Side-chain swaps in a minibinder against a DinB superfamily protein

The target was a DinB superfamily protein from Bacteroidota.

Target sequence: MDKRQSLLKSVALARHQFIQAASGLTYEQSQFKPTPDVWSVVDNVEHMVWAEMGGINGIWKTLDGIRNKKPIWTGEAIHHGLPIEKIIEKTWKEKEQVPEIAKPRWGGSVDYWIEALANCQNMLEALCDEMDGYDLEQIIYPHIISGPLNVVQRLEFLRFHLNRHQRQIENLKSLPDFPLAR

Starting binder sequence: GKKIDFEKGILSLEELSDDWNDPETFFSFVAFYANSKDPDLAFRLLEAFFDYFGEETGDYTFSSKDFKSQ

Backbone model:
């Protein structure tokens, strides 16, 4: 199994686990916020979709630019060879804000956002198929917080990010105030 | 989750643009195109969508200038 297939499988596993944590909830459970400042289950799922599709868009624009010899970003690969966990440790602060485009604001049915998130896997795999013949470590697009990340690190980030927000969902579900299923 | 029926869910580019008021439906549909029919079209639609929503939200725009400082 090559490195790309291994990374895509790790993302697919993390996506499945995240979706399982968000599935099977009543409407009231999916909308629950312990305080107005804490994201509900549906907020977490919506955020994941915006974040992933935004990342896919950025990598697509990068790949398209490379193909046409008009790169959209030129700079040094300061994170070359680093695992995503080390990059996050160096670059994230506890008070870092989510970009406005990735903030949950639409709401609605968690089931519709879960379906959109599941479909992100298809989009991600299609994007990676377009990279045949390219070195994934040479396709680099800056993350707003972490700086320049290559495709390997972007796939590692996506797994990490899915795990992180799955933990937020599990924390909600463990609260005494979390609504009972009927 | 249920997958969109590709034969019944195929829409023209113009019909896709009419669905942009519903992001979760839009995202599911462009994934359909990327997976089965026309990946380049799907990614161009995604690009157009983010350009539209970046302008509408007003707080963050994705440009090469914004990312050079990273």
């Amino acid at each position: 199994m090559d490195k790309r297939q291994s990374l895509l499988k790790s993302v697919a596993l993390a996506r499945h686990q995240f979706i399982q944590a968000a599935s099977g909830l009543t409407y009231e459970q999916s909308q629950f916020k312990p305080t107005p400042d804490v994201w509900s289950v549906v907020d977490n799922v919506e955020h994941m979709v915006w974040a992933e599709m935004g990342g896919i868009n950025g990598i697509w624009k990068t790949l398209d630019g490379i193909r046409n010899k008009k790169p959209i970003w030129t700079g040094e690969a300061i994170h070359h060879g680093l695992p995503i966990e080390k990059i996050i440790e160096k670059t994230w602060k506890e008070k870092e804000q989510v970009p406005e485009i990735a903030k949950p604001r639409w709401g609605g049915s968690v089931d519709y956002w879960i379906e959109a998130l599941a479909n992100c896997q298809n989009m991600l795999e299609a994007l990676c198929d377009e990279m045949d013949g390219y070195d994934l470590e040479q396709i680099i697009y800056p993350h707003i917080i972490s700086g320049p990340l290559n495709v390997v690190q972007r796939l590692e980030f996506l797994r990490f990010h899915l795990n992180r927000h799955q933990r937020q969902i599990e924390n909600l579900k463990s609260l005494p105030d979390f609504p009972l299923a009927r | 989750g249920k997958k969109i029926d590709f034969e019944k869910g195929i829409l023209s580019l113009e019909e896709l643009s009419d669905d942009w008021n519903d992001p979760e439906t839009f995202f599911s549909f462009v994934a359909f195109y990327a997976n089965s029919k026309d990946p380049d079209l799907a990614f161009r639609l995604l690009e157009a969508f983010f350009d539209y929503f970046g302008e509408e939200t007003g707080d963050y725009t994705f440009s090469s200038k914004d990312f050079k400082s990273q």

All structures and binding outcomes described here were computed rather than measured.

The first variant, F49Y, likely left binding unchanged from the starting design. Binder F49, in helix 3, lay against target W50, and tyrosine kept that contact. The pose shifted, bringing binder P23 to target W113 and parting binder F53 from target W106. The added hydroxyl appeared to offer nothing beyond what the ring already supplied, and the starting design remained the incumbent, or best design so far.

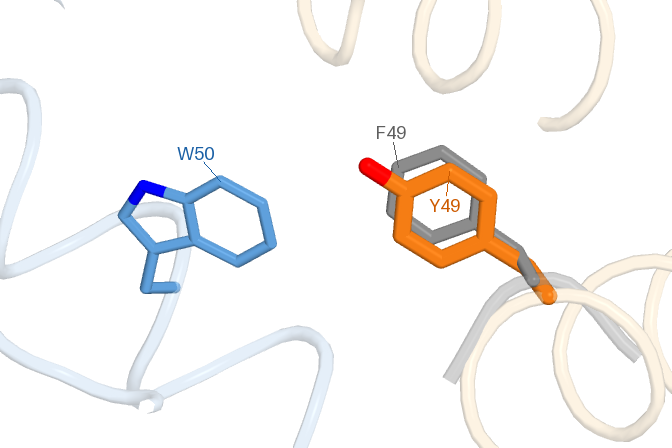
The F49Y swap beside target W50, with the old side chain in gray, the new one in orange and the target residue in blue. Each close-up shows one of several predicted models, with close polar atoms joined by dashes; the text follows the consensus of the predictions, so the two can differ.

Y33L was predicted to be strongly affinity-enhancing. Binder Y33, in helix 2, had made no lasting contact with the target, whereas leucine settled against target M123. In the altered pose, binder F26 reached target M53 and W106, and binder R44 met target W60. Binder F43, L46 and F50 gave up target M123, M53 and W50, respectively. A compact aliphatic side chain may have suited the methionine better than a bulky phenol did, allowing the helices to reseat. This variant became the incumbent.

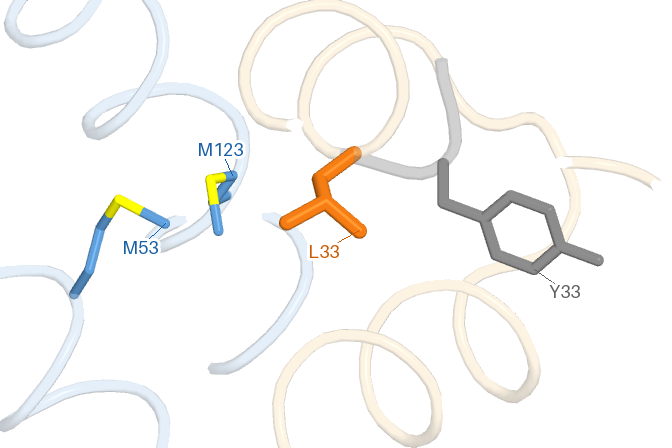
Y33L with target M53 and M123, the old binder superposed on the new pose.

The complex with the T25V+S64F variant was modelled to be about as tight as that with the incumbent. Binder position 25, in helix 2, had no stable target contact as either residue. In helix 4, phenylalanine replaced an unengaged serine and reached target W50 and R105, while a shift in pose put binder D40 near the like-charged target E130. The new aromatic contact brought no evident benefit in this pairing, and neither swap was kept.

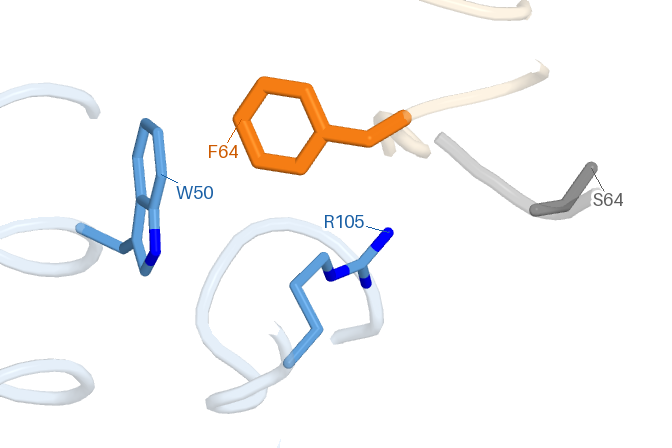
S64F with target W50 and R105, the old binder superposed on the new pose.

The binder bearing R44K was predicted to engage the target about as tightly as the incumbent did. Binder R44, in helix 3, had leaned on target W60 and formed a salt bridge with target D64, but also sat near the positive target R67. Lysine kept only the salt bridge, and the pose moved binder D40 toward target E130. Lost packing and relief from the neighboring arginine may have roughly cancelled. R44 was retained.

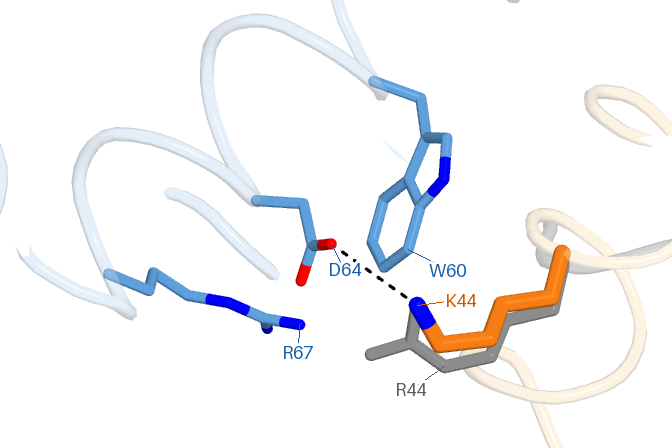
R44K with target W60, D64 and R67.

The D40Q swap was neutral with respect to computed affinity. At this helix 3 position, the binder exchanged a salt bridge to target R67 for packing against target W60, and binder R44 no longer lay close to target R67. The ion pair therefore seemed replaceable, as is common where water competes for charged groups. The incumbent stood.

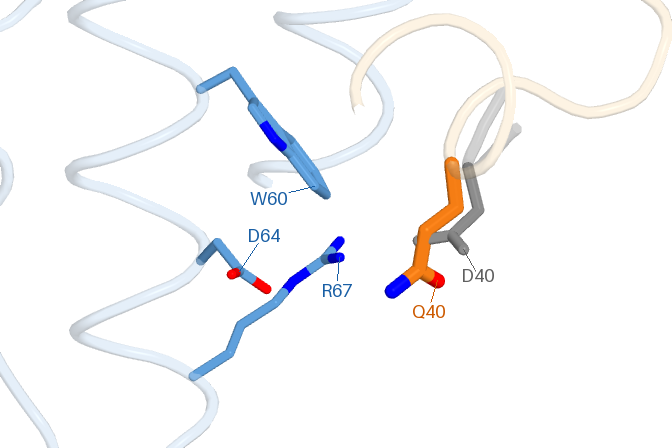
D40Q with target W60, D64 and R67.

For A31S, the likely result was no change in binding. Binder A31, in helix 2, only grazed target N119, and serine did the same despite a shift in pose. The hydroxyl gained no hydrogen bond to the asparagine, which may explain why the two small residues were interchangeable. The swap was dropped.

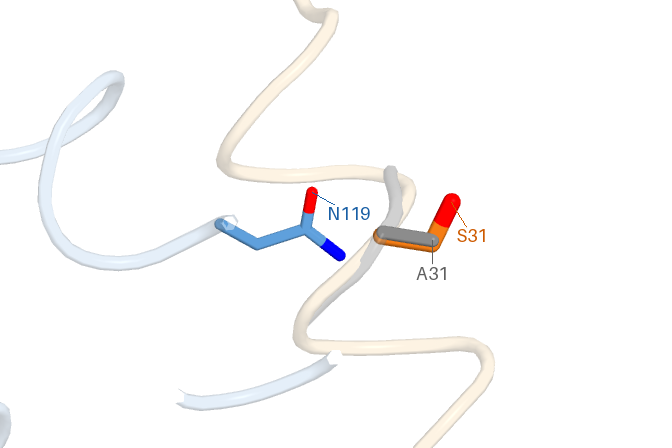
A31S beside target N119.

D19I was classed by prediction as affinity-enhancing. Binder D19, in helix 1, had no persistent target contact, and isoleucine merely brushed target W106. The pose changed, however, so that the adjacent binder W20 rested on target R105 and made a backbone hydrogen bond with it. Binder L46 lost target I56, and binder D40 approached target E130. The benefit may thus have been indirect, with the change from a carboxylate to a hydrophobic group helping helix 1 settle against this target loop. The swap joined Y33L in the incumbent.

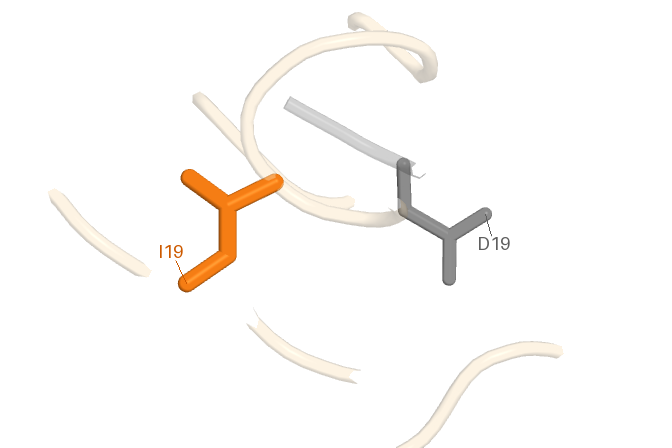
D19I, with the old binder superposed on the new pose and no target residue near enough to be drawn.

The D66F variant formed a complex expected to be about as tight as the incumbent's. Binder D66, in helix 4, had lacked a steady partner, while phenylalanine lay against target P142 and I144, with no changes elsewhere. An aromatic ring is a reasonable match for these nonpolar residues, so the contacts did not explain the absence of a gain. The incumbent was unchanged.

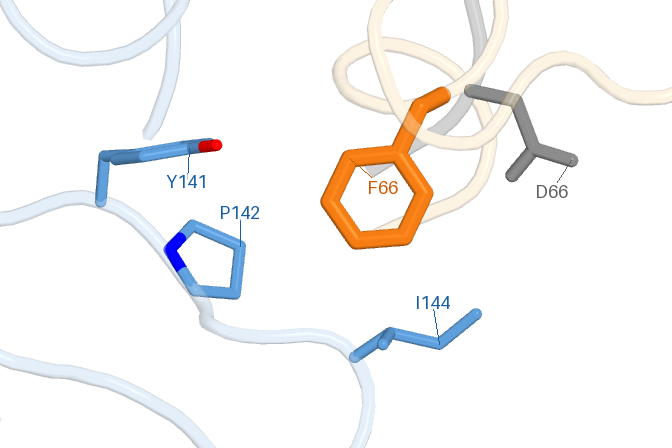
D66F with target Y141, P142 and I144.

With F50W, the binder was modelled to hold the target about as firmly as the incumbent did. Binder F50, in helix 3, had fitted against target M53, G54, N57 and I101. Tryptophan preserved these contacts, reached the target's own W50 and hydrogen-bonded to the backbone of target M53. Binder L46 regained target I56, but binder D40 lost target W60 and binder D59 lost target E100. The site apparently had room for a larger ring, with gains perhaps offset elsewhere. F50 was retained.

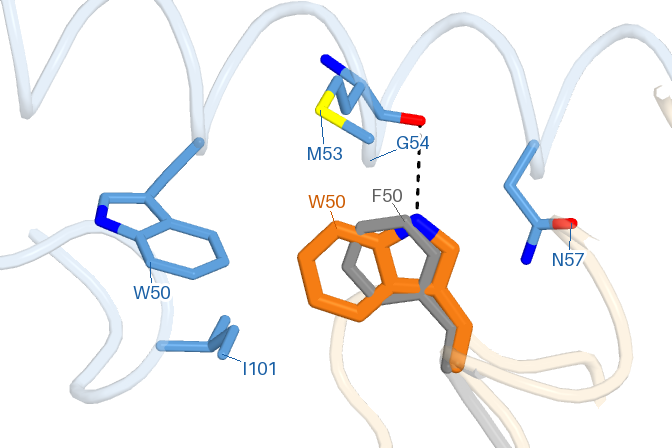
Binder swap F50W with target W50, M53, G54, N57 and I101.

The F49M+D66F pair enhanced predicted affinity for the target. In helix 3, methionine replaced the ring's packing on target W50 with light contact to target W50 and M53, and binder F66 again met target P142 and I144. Binder F53 gained target W50, and binder D59 gained target I101. Because D66F alone had been neutral on the same incumbent, the gain appeared to require F49M, either by itself or together with D66F. The flexible methionine may have made room for binder F53 against the target tryptophan, which a rigid phenylalanine or tyrosine would be less able to do. Both swaps were carried forward.

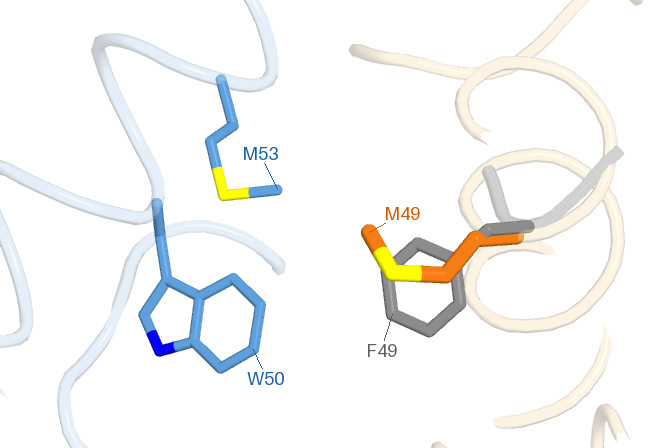
F49M with target W50 and M53.

F43D+F50Y likely weakened binding. Binder F43, in helix 3, had occupied a hydrophobic patch formed by target I56, W60, A126 and L127. Of these, aspartate kept only W60, and it formed a salt bridge with target K61 while lying near the like-charged target D64. Binder Y50 preserved the phenylalanine's contacts and added hydrogen bonds to the backbone of target W50 and G54. Among other changes, binder S64 lost its hydrogen bond to target K61. Uncovering the hydrophobic patch was a plausible cause, although this variant could not separate the two swaps. Neither was kept.

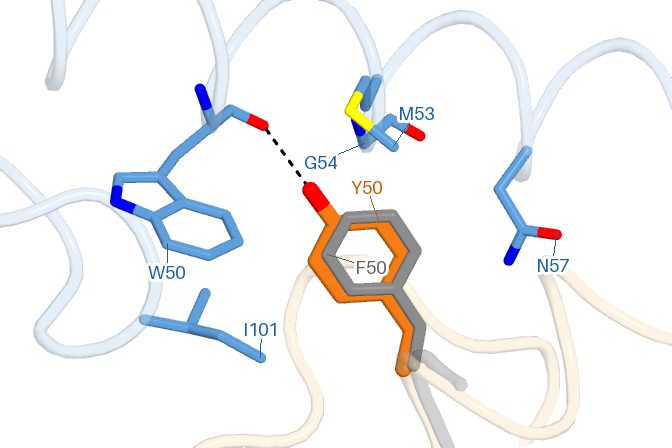
Binder swap F50Y with target W50, M53, G54, N57 and I101.

D40R was computed to be affinity-neutral. Binder D40 had paired with target R67 while lying near the negative target E130. Arginine reversed this arrangement, pairing with target E130 and lying against the positive target R67. Contact with target W60 persisted, though binder P39 lost target E130. Between oppositely charged target residues, either charge probably met a similar balance of attraction and repulsion. D40 stayed.

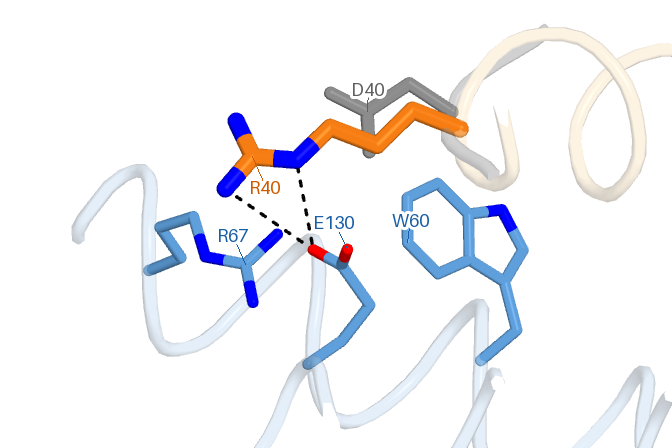
D40R with target W60, R67 and E130.

The complex with the A34H variant was predicted to be less tight than that with the incumbent. Binder A34, in helix 2, had sat against target N119. Histidine kept that contact and added packing and a hydrogen bond with target N122, while binder F43 lost target A126. The larger side chain may have disturbed the nearby hydrophobic packing at a cost that the polar contact did not repay. Alanine was retained.

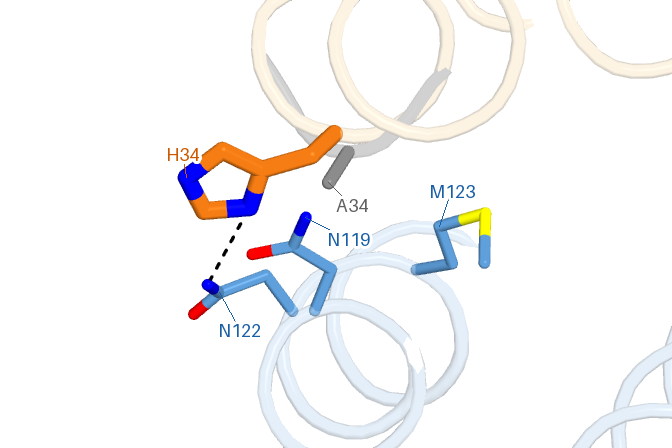
A34H with target N119, N122 and M123.

The binder bearing P23R was expected to engage the target about as tightly as the incumbent did. Like the proline it replaced in helix 2, arginine rested on target W106, and it also hydrogen-bonded to the backbone of target W106 and G107. Binder F62 lost target A51. The cost of ordering and desolvating a long charged side chain may have absorbed any benefit, and the swap was not adopted.

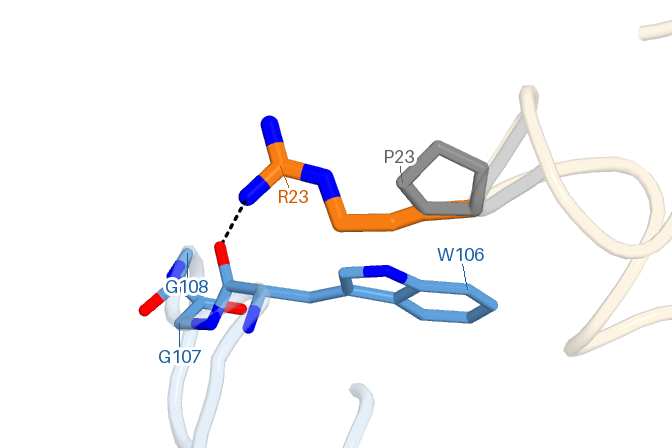
P23R with target W106, G107 and G108.

The F43D swap alone reduced predicted affinity for the target. Aspartate again kept target W60 but gave up target I56, A126 and L127. It formed a salt bridge and a backbone hydrogen bond with target K61, while binder E47 lost its own salt bridge to that lysine. New contacts elsewhere, including a hydrogen bond from binder E47 to target N57, did not compensate. The binder seemed to have surrendered hydrophobic burial merely to trade one ion pair for another, which could also account for the F43D+F50Y result. The swap was rejected.

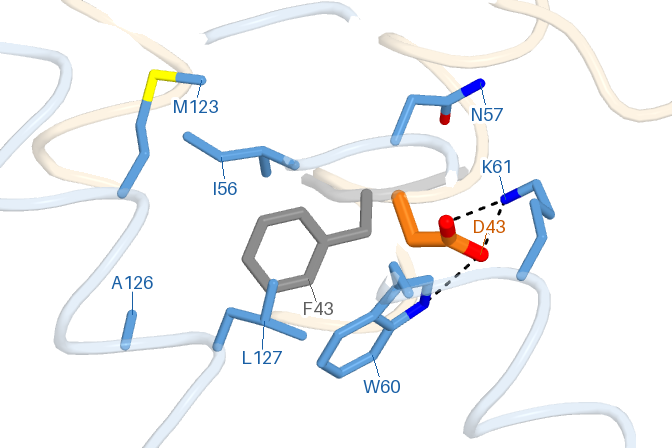
F43D with target I56, N57, W60, K61, M123, A126 and L127.

The best design overall was D19I+Y33L+F49M+D66F, which was predicted to bind far better than the start and had a confidently modelled interface.

Final binder sequence: GKKIDFEKGILSLEELSDIWNDPETFFSFVAFLANSKDPDLAFRLLEAMFDYFGEETGDYTFSSKFFKSQ

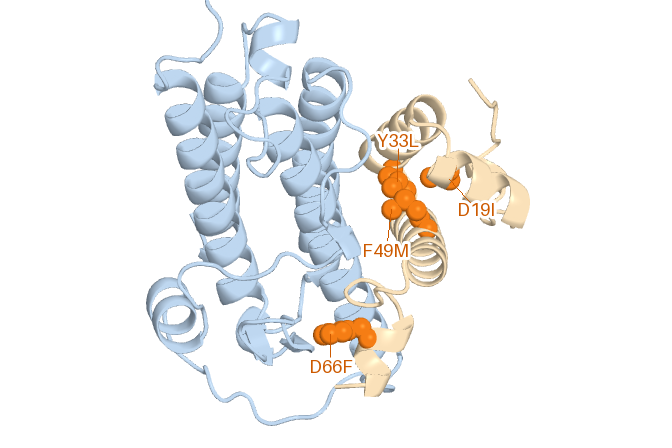
The whole final complex, with the target in pale blue, the binder in pale orange and the side chains that differ from the start as orange spheres.

Taken together, the predictions favored a largely hydrophobic binder face with well-fitted side chains. Aromatic residues carried much of the interface: binder F43 on target I56, W60, A126 and L127, binder F26 and F27 around target W113, and binder F50, F53 and F62 around target I101, with tryptophan also tolerated at binder position 50. Around this core, the models preferred leucine at binder position 33 against target M123, isoleucine at 19 near target W106, a small alanine at 34, and methionine at 49 together with phenylalanine at 66. They were indifferent to the swaps tried at binder positions 23, 31, 40 and 44, and added hydrogen bonds or salt bridges were no assurance of better predicted binding. What they disfavored was a carboxylate in place of the ring at binder position 43 and the bulk of histidine at 34.